The target was a fungal protein from Agaricales, the yeast cell wall synthesis Kre9/Knh1-like N-terminal domain-containing protein, and the sequence may be one domain of it.

Target sequence: MFNKIALVAAVLSPLVHALTLNTPASAVATEPLLVTWSTTPGDQPFSLELANSGSGEQIALANNVNPADESITVTLPNVSGGGFTLEAVNFGDNADVFATSAPFSISAPPS

Starting nanobody (VHH), numbered sequentially along the chain: EVQLVESGGGVVQPGGSLRLSCVASRIPGGLNSMAWYRQTPGNQRDWLATITTFGKTIYADSVKGRFTVSRDNAKNTVYLQMNSLRPEDTALYYCRDLWSGYWGQGTLVTVSS

All structures and effects on binding described here were predicted by computation, and none was measured.

The first step, S100R in the binder's CDR3, scored below the starting sequence. S100 had used its backbone to form a hydrogen bond with target N78, in a loop, whereas the arginine variant could not be placed reliably on the target. Arginine has the same backbone groups as serine, so its length or charge was the more likely problem. The starting sequence remained the parent.

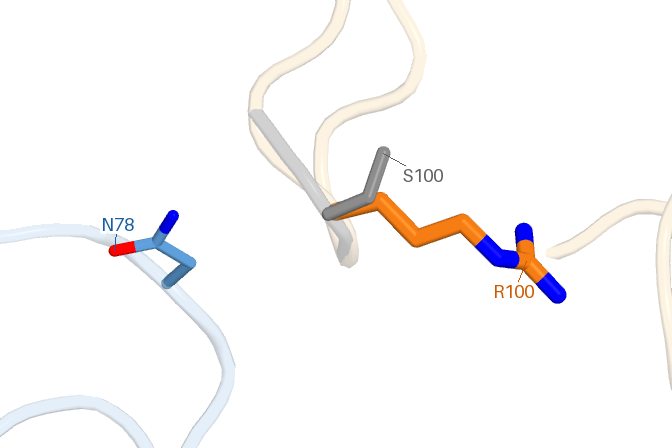
Binder change S100R beside target N78, with the old side chain in gray, the new one in orange and target residues in blue. Here and below, any dashes link polar atoms that lie close in one sampled model; the discussion ignores those that don't recur across predictions.

G55T+I58L, both in CDR2, came out ahead in the prediction. Binder G55 had only grazed target N94, and threonine in its place made no consistent contact. Binder position 58 lay against target Q58 both as isoleucine and as leucine. The contacts therefore did not explain the gain, and this step could not divide the credit between the changes. Both were carried into the new parent sequence.

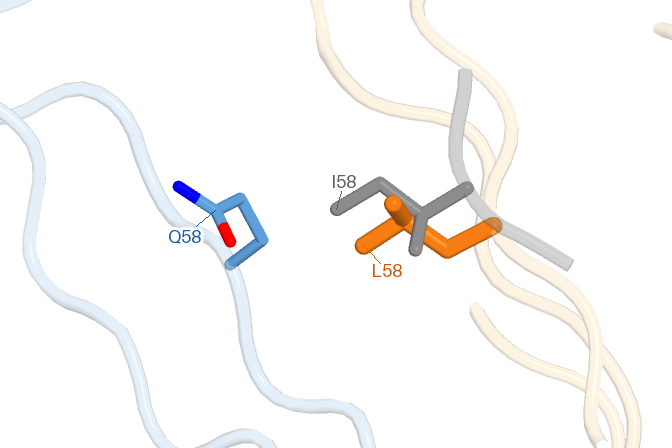
Binder change I58L next to target Q58.

With T53V, also in CDR2, the design ranked higher than the parent sequence. The binder's threonine had no persistent contact with the target, while the valine lightly touched target A60. Valine has nearly the shape of threonine, with a methyl in place of the hydroxyl, which may have suited the small nonpolar alanine. The contact was so light that an effect on the shape of the loop was also plausible. V53 was kept.

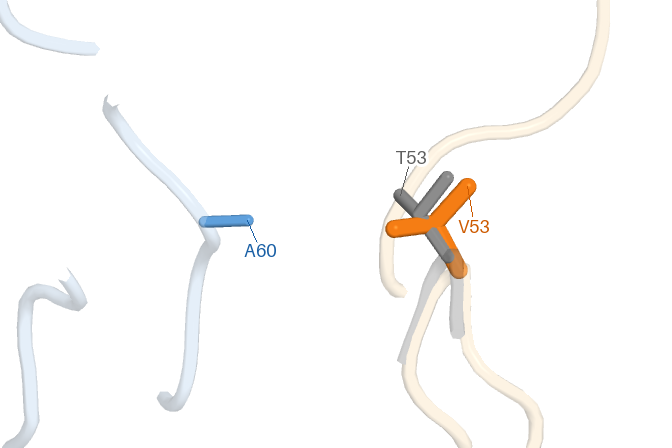
Binder change T53V near target A60.

The CDR2 pair T50I+F54W was predicted to be strongly deleterious. In the parent sequence, binder T50 formed a hydrogen bond to the backbone of target G56, and binder F54 rested against target A60. The variant had no dependable binding arrangement. Isoleucine removed the hydroxyl at position 50 and tryptophan enlarged the ring at position 54, and either could have been responsible. Neither change was retained.

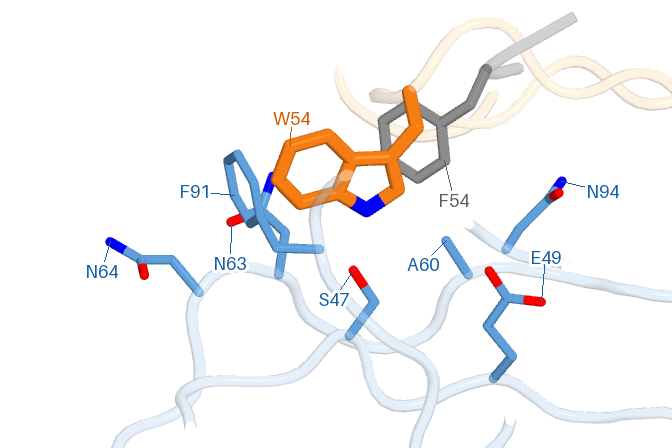
Binder change F54W among target residues including E49, A60, N63 and N94.

S33F+F54E, spanning CDR1 and CDR2, scored far below the parent sequence. Binder S33 had made a hydrogen bond to the backbone of target Q58, and F54 had provided nonpolar contact with target A60. With both replaced, the position of the nanobody became uncertain. Phenylalanine could not supply the serine's hydroxyl, and glutamate put a charge where an aromatic ring had been, but their effects could not be separated. The pair was discarded.

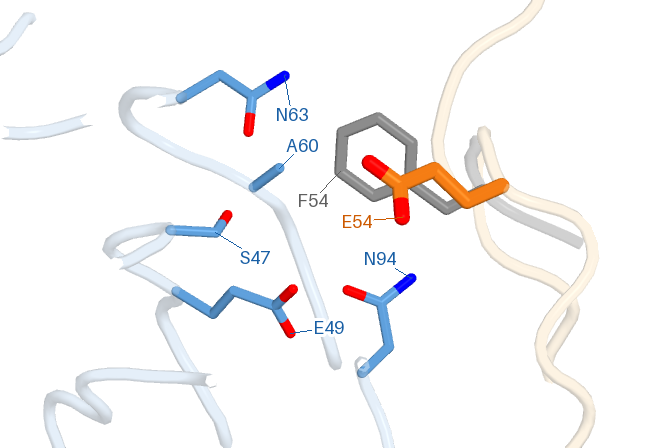
Binder change F54E, overlaid on the parent's pose, with target S47, E49, A60, N63 and N94.

On its own, T50Q ranked much lower than the parent sequence. The hydrogen bond from binder T50 to the backbone of target G56 gave way to a complex that could not be modelled with confidence. Glutamine can also form hydrogen bonds, so polarity alone was evidently insufficient. Its amide sits farther from the main chain than the threonine hydroxyl and may have overshot a closely approaching target strand. T50 stayed.

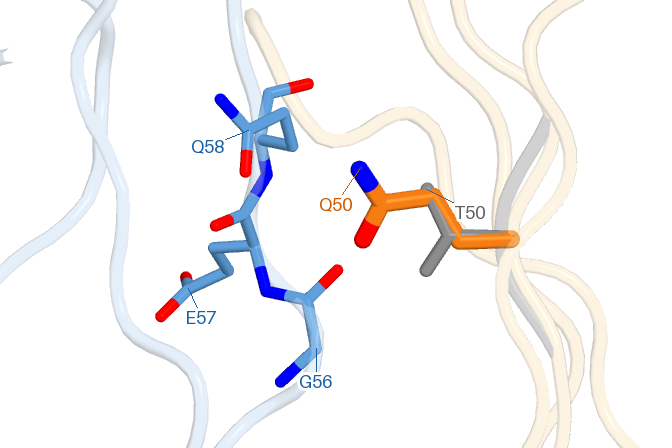
Binder change T50Q, overlaid on the parent's pose, beside target G56, E57 and Q58.

T50Y came out far behind in the prediction and was dropped. Tyrosine offered a hydroxyl, like the binder threonine that had bonded to target G56, but carried it at the end of a large, rigid ring. Again no reliable arrangement emerged. Together with the glutamine result, this suggested that position 50 needed a short side chain able to reach the target backbone at close range.

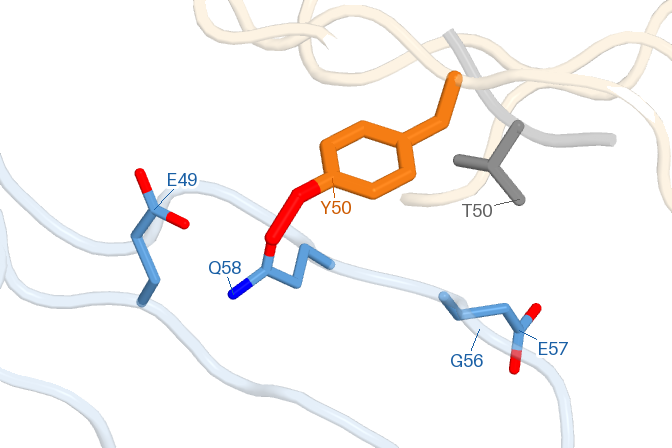
Binder change T50Y with target E49, G56, E57 and Q58.

The single change F54S in CDR2 was predicted to be beneficial. The binder's phenylalanine had leaned on target A60, whereas the serine formed a hydrogen bond with target N94, in a loop. An asparagine is a natural partner for a hydroxyl, and this polar pairing appeared to be worth more than the ring's contact with a small alanine. Removing bulk may also have let CDR2 settle more comfortably. The variant became the parent sequence.

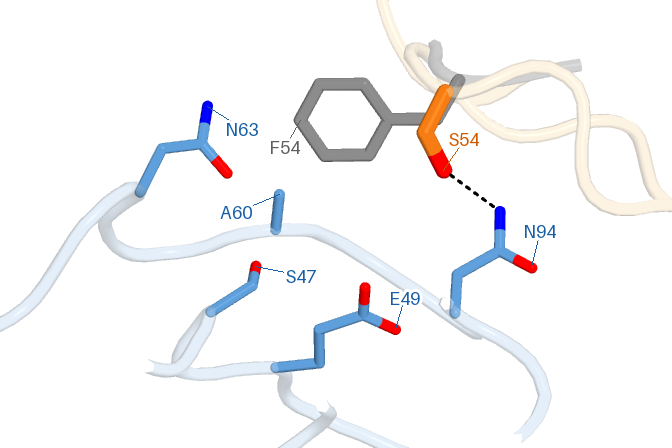
Binder change F54S among target S47, E49, A60, N63 and N94.

Next came T52L+L98I, in CDR2 and CDR3, which scored far below the parent sequence. Binder T52 had sat against target Q58, and binder L98 against target E57 and I59, so both touched the same strand. The variant found no well-defined position on the target. Leucine added bulk at 52, while isoleucine moved the branch at 98 closer to the backbone. Either might have disturbed the fit along that strand, and neither was carried forward.

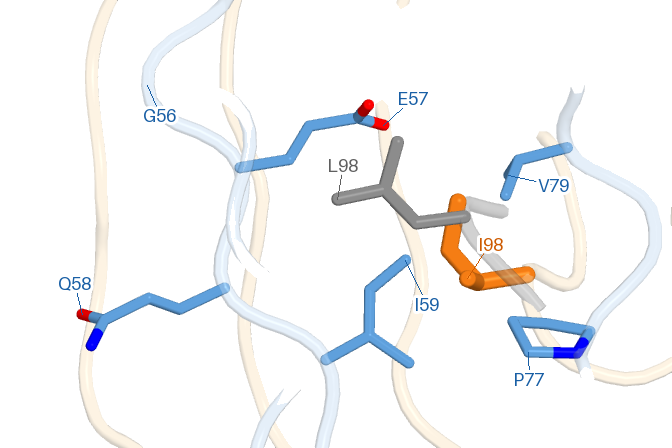
Binder change L98I with target residues including E57, Q58, I59 and P77.

W99I in CDR3 ranked much lower, leaving the parent sequence unchanged. Binder W99 had lain against target I59, L76 and P77, and its backbone formed a hydrogen bond with the backbone of target N78. With isoleucine, the complex was no longer predicted with confidence. The replacement was still hydrophobic, but it was probably too small to cover a nonpolar patch that the broad indole ring had spanned.

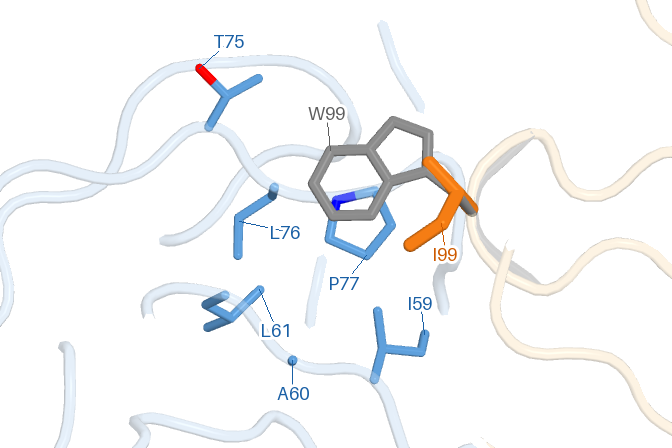
Binder change W99I, overlaid on the parent's pose, with target residues including I59, L76 and P77.

For S54L+L58F, both in CDR2, the prediction was strongly deleterious. Binder position 54 lost its hydrogen bond to target N94, and the leucine only brushed target E49. At binder position 58, phenylalanine still contacted target Q58, as leucine had. The lost hydrogen bond was the more visible difference, but the larger ring at 58 could also have contributed. S54 and L58 were retained.

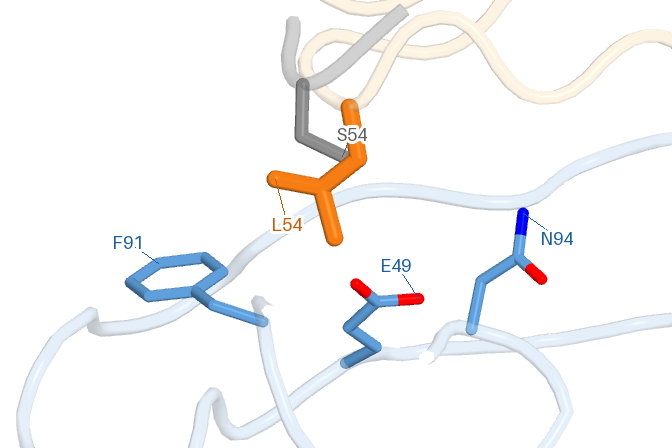
Binder change S54L with target E49, F91 and N94.

The CDR2 changes T52P+S54G came out far behind the parent sequence in the prediction. Binder position 52 exchanged its contact with target Q58 for a faint one with target N94. At binder position 54, the hydrogen bond to N94 was replaced by marginal contact with target F91 and G92. The backbone of binder K56 gained a hydrogen bond to N94, which did not make up the difference. Proline restricts a backbone and glycine loosens it, so the pair may have reshaped the loop as well as removing its hydroxyls. The variant was set aside.

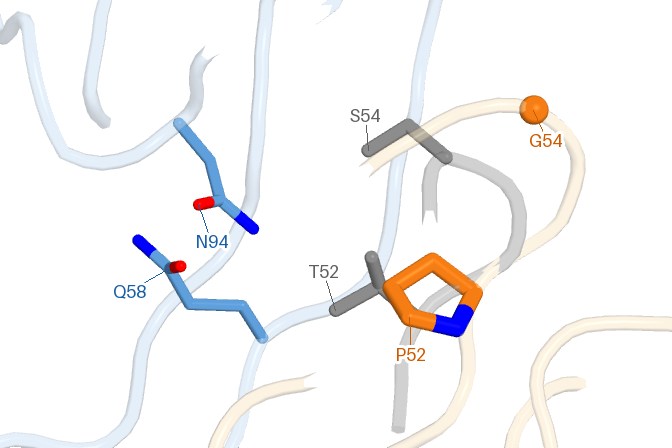
Binder changes T52P+S54G with target Q58 and N94.

S100P in CDR3 scored far below the parent sequence and was not kept. The binder serine's backbone had bonded to target N78, while the proline variant could not be positioned with any certainty. Proline lacks an amide hydrogen and constrains the chain, which could have disrupted this bond and the neighbouring one from binder W99. With arginine also disfavored earlier, the position seemed to suit a small residue with an ordinary backbone.

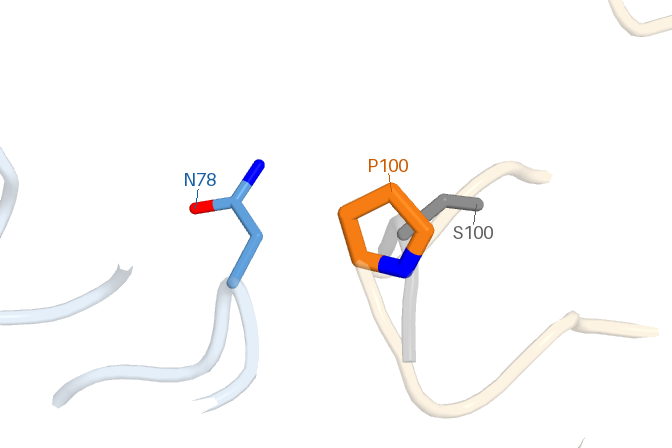
Binder change S100P, overlaid on the parent's pose, beside target N78.

W99F was predicted to be strongly deleterious. In place of the binder tryptophan's contacts with target I59, L76, P77 and N78, there was no trustworthy model of the interface. Phenylalanine preserved a flat aromatic side chain, so aromatic character alone was not enough. The full size and shape of the indole probably mattered, perhaps also for holding the CDR3 backbone against N78. W99 remained in the parent sequence.

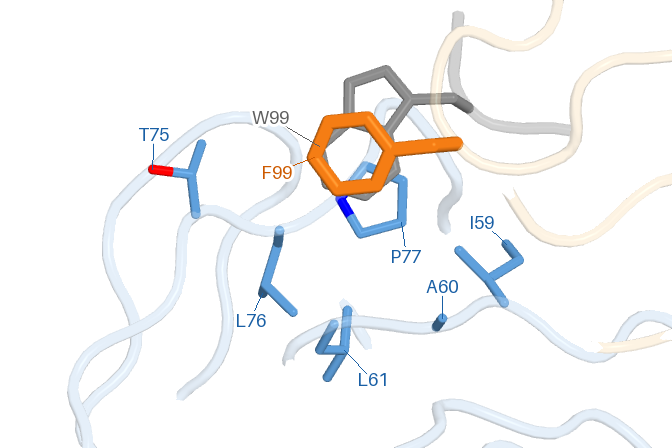
Binder change W99F with target residues including I59, L61, L76 and P77.

L58I, which restored the starting residue at this CDR2 position, ranked much lower than the parent sequence. Both binder side chains lay against target Q58, so the contacts gave no explanation. Isoleucine branches nearer the backbone than leucine, which might have altered the local fit. This step isolated position 58 and showed a predicted preference for leucine in the current background, although it left the contribution of G55T unknown. L58 was kept.

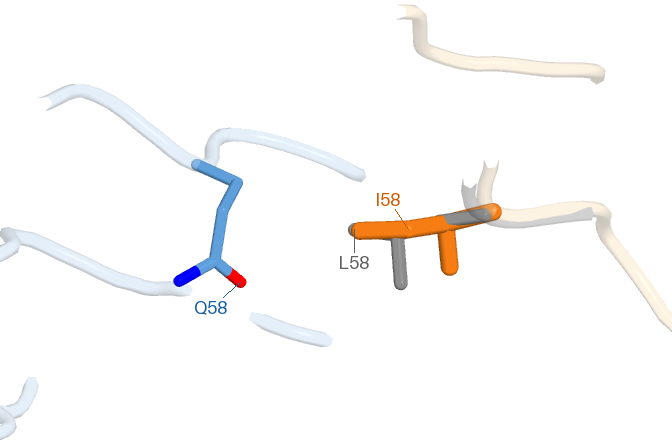
Binder change L58I next to target Q58.

With K56L in CDR2, the design came out behind in the prediction. Binder K56 had rested against target N94, whereas the leucine kept no regular contact with the target. The long, flexible lysine could probably reach this polar loop residue in a way that a shorter, branched side chain could not. The parent sequence retained K56.

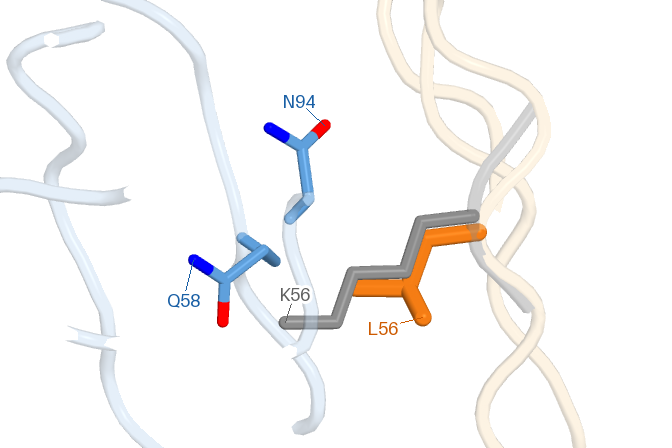
Binder change K56L with target Q58 and N94.

S54T+G101L, in CDR2 and CDR3, scored far below the parent sequence. Binder S54 had formed the hydrogen bond to target N94, and binder G101 had just touched target N78. The variant's placement on the target was unreliable. Threonine kept a hydroxyl but added a methyl, while leucine introduced a bulky side chain where there had been none. Crowding at either site was possible, so neither change could be blamed individually. Both were dropped.

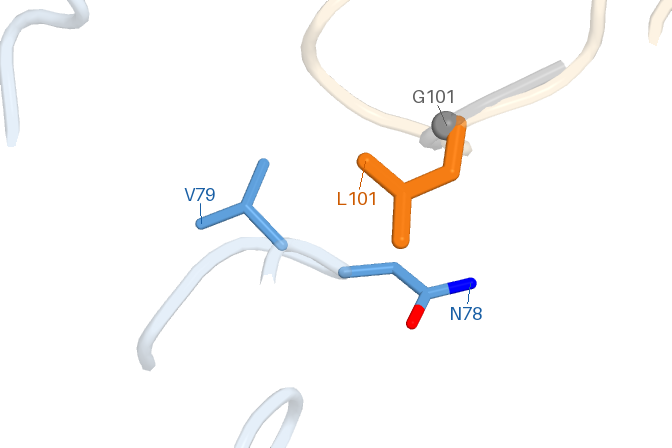
Binder change G101L, overlaid on the parent's pose, near target N78 and V79.

W99R in CDR3 ranked much lower and was rejected. The binder tryptophan had covered target I59, L76 and P77 while bonding through its backbone to target N78, and arginine yielded no convincing complex. Although arginine is large, it is flexible and charged, and presumably a poor match for that nonpolar patch. Like isoleucine and phenylalanine, it lacked the broad, rigid surface of the indole.

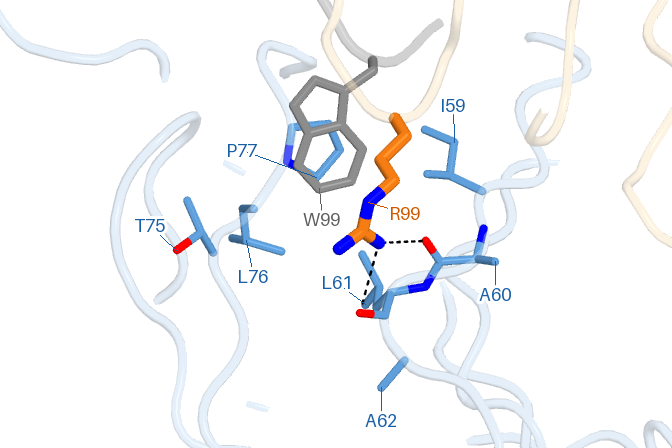
Binder change W99R with target residues including I59, L61, L76 and P77.

The best design overall carried T53V+F54S+G55T+I58L, all in CDR2. It ranked far above the starting nanobody, and its predicted interface was moderately confident.

Final sequence: EVQLVESGGGVVQPGGSLRLSCVASRIPGGLNSMAWYRQTPGNQRDWLATITVSTKTLYADSVKGRFTVSRDNAKNTVYLQMNSLRPEDTALYYCRDLWSGYWGQGTLVTVSS

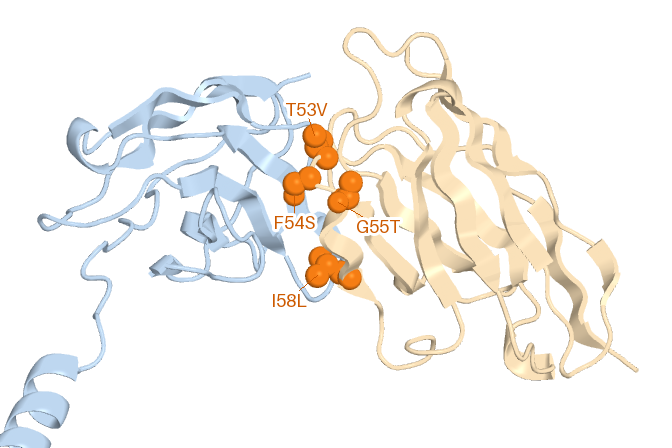
The final complex, with the target in pale blue, the binder in pale orange and the side chains that differ from the start as orange spheres.

The predictions favored a binder that followed the target's G56 to I59 strand closely and also engaged the loops at N78 and N94. Short hydroxyl side chains at binder positions 33 and 50 bonded to the backbone of target Q58 and G56, and longer replacements at 50 were strongly disfavored. Binder T52 and L98 lay along the same strand, and binder R96 formed a salt bridge with target E57. From the framework, Y37 bonded to the backbone of target S55, and W47 rested on target S55 and G56. Positions 37, 47 and 96 were never varied, and 33, 52 and 98 only in pairs, so their requirements were less certain.

In CDR3, the predictions favored tryptophan at 99 over the target's I59, L76 and P77 patch, followed by serine at 100, with both backbones bonded to target N78. In CDR2, they favored valine at 53, a small hydroxyl at 54 and lysine at 56 to meet target N94, and leucine at 58 against target Q58. The changes to avoid, on this computed evidence, were extra length or bulk at 50, smaller or charged substitutes for W99, arginine or proline at 100, leucine at 56, and returning to phenylalanine at 54 or isoleucine at 58.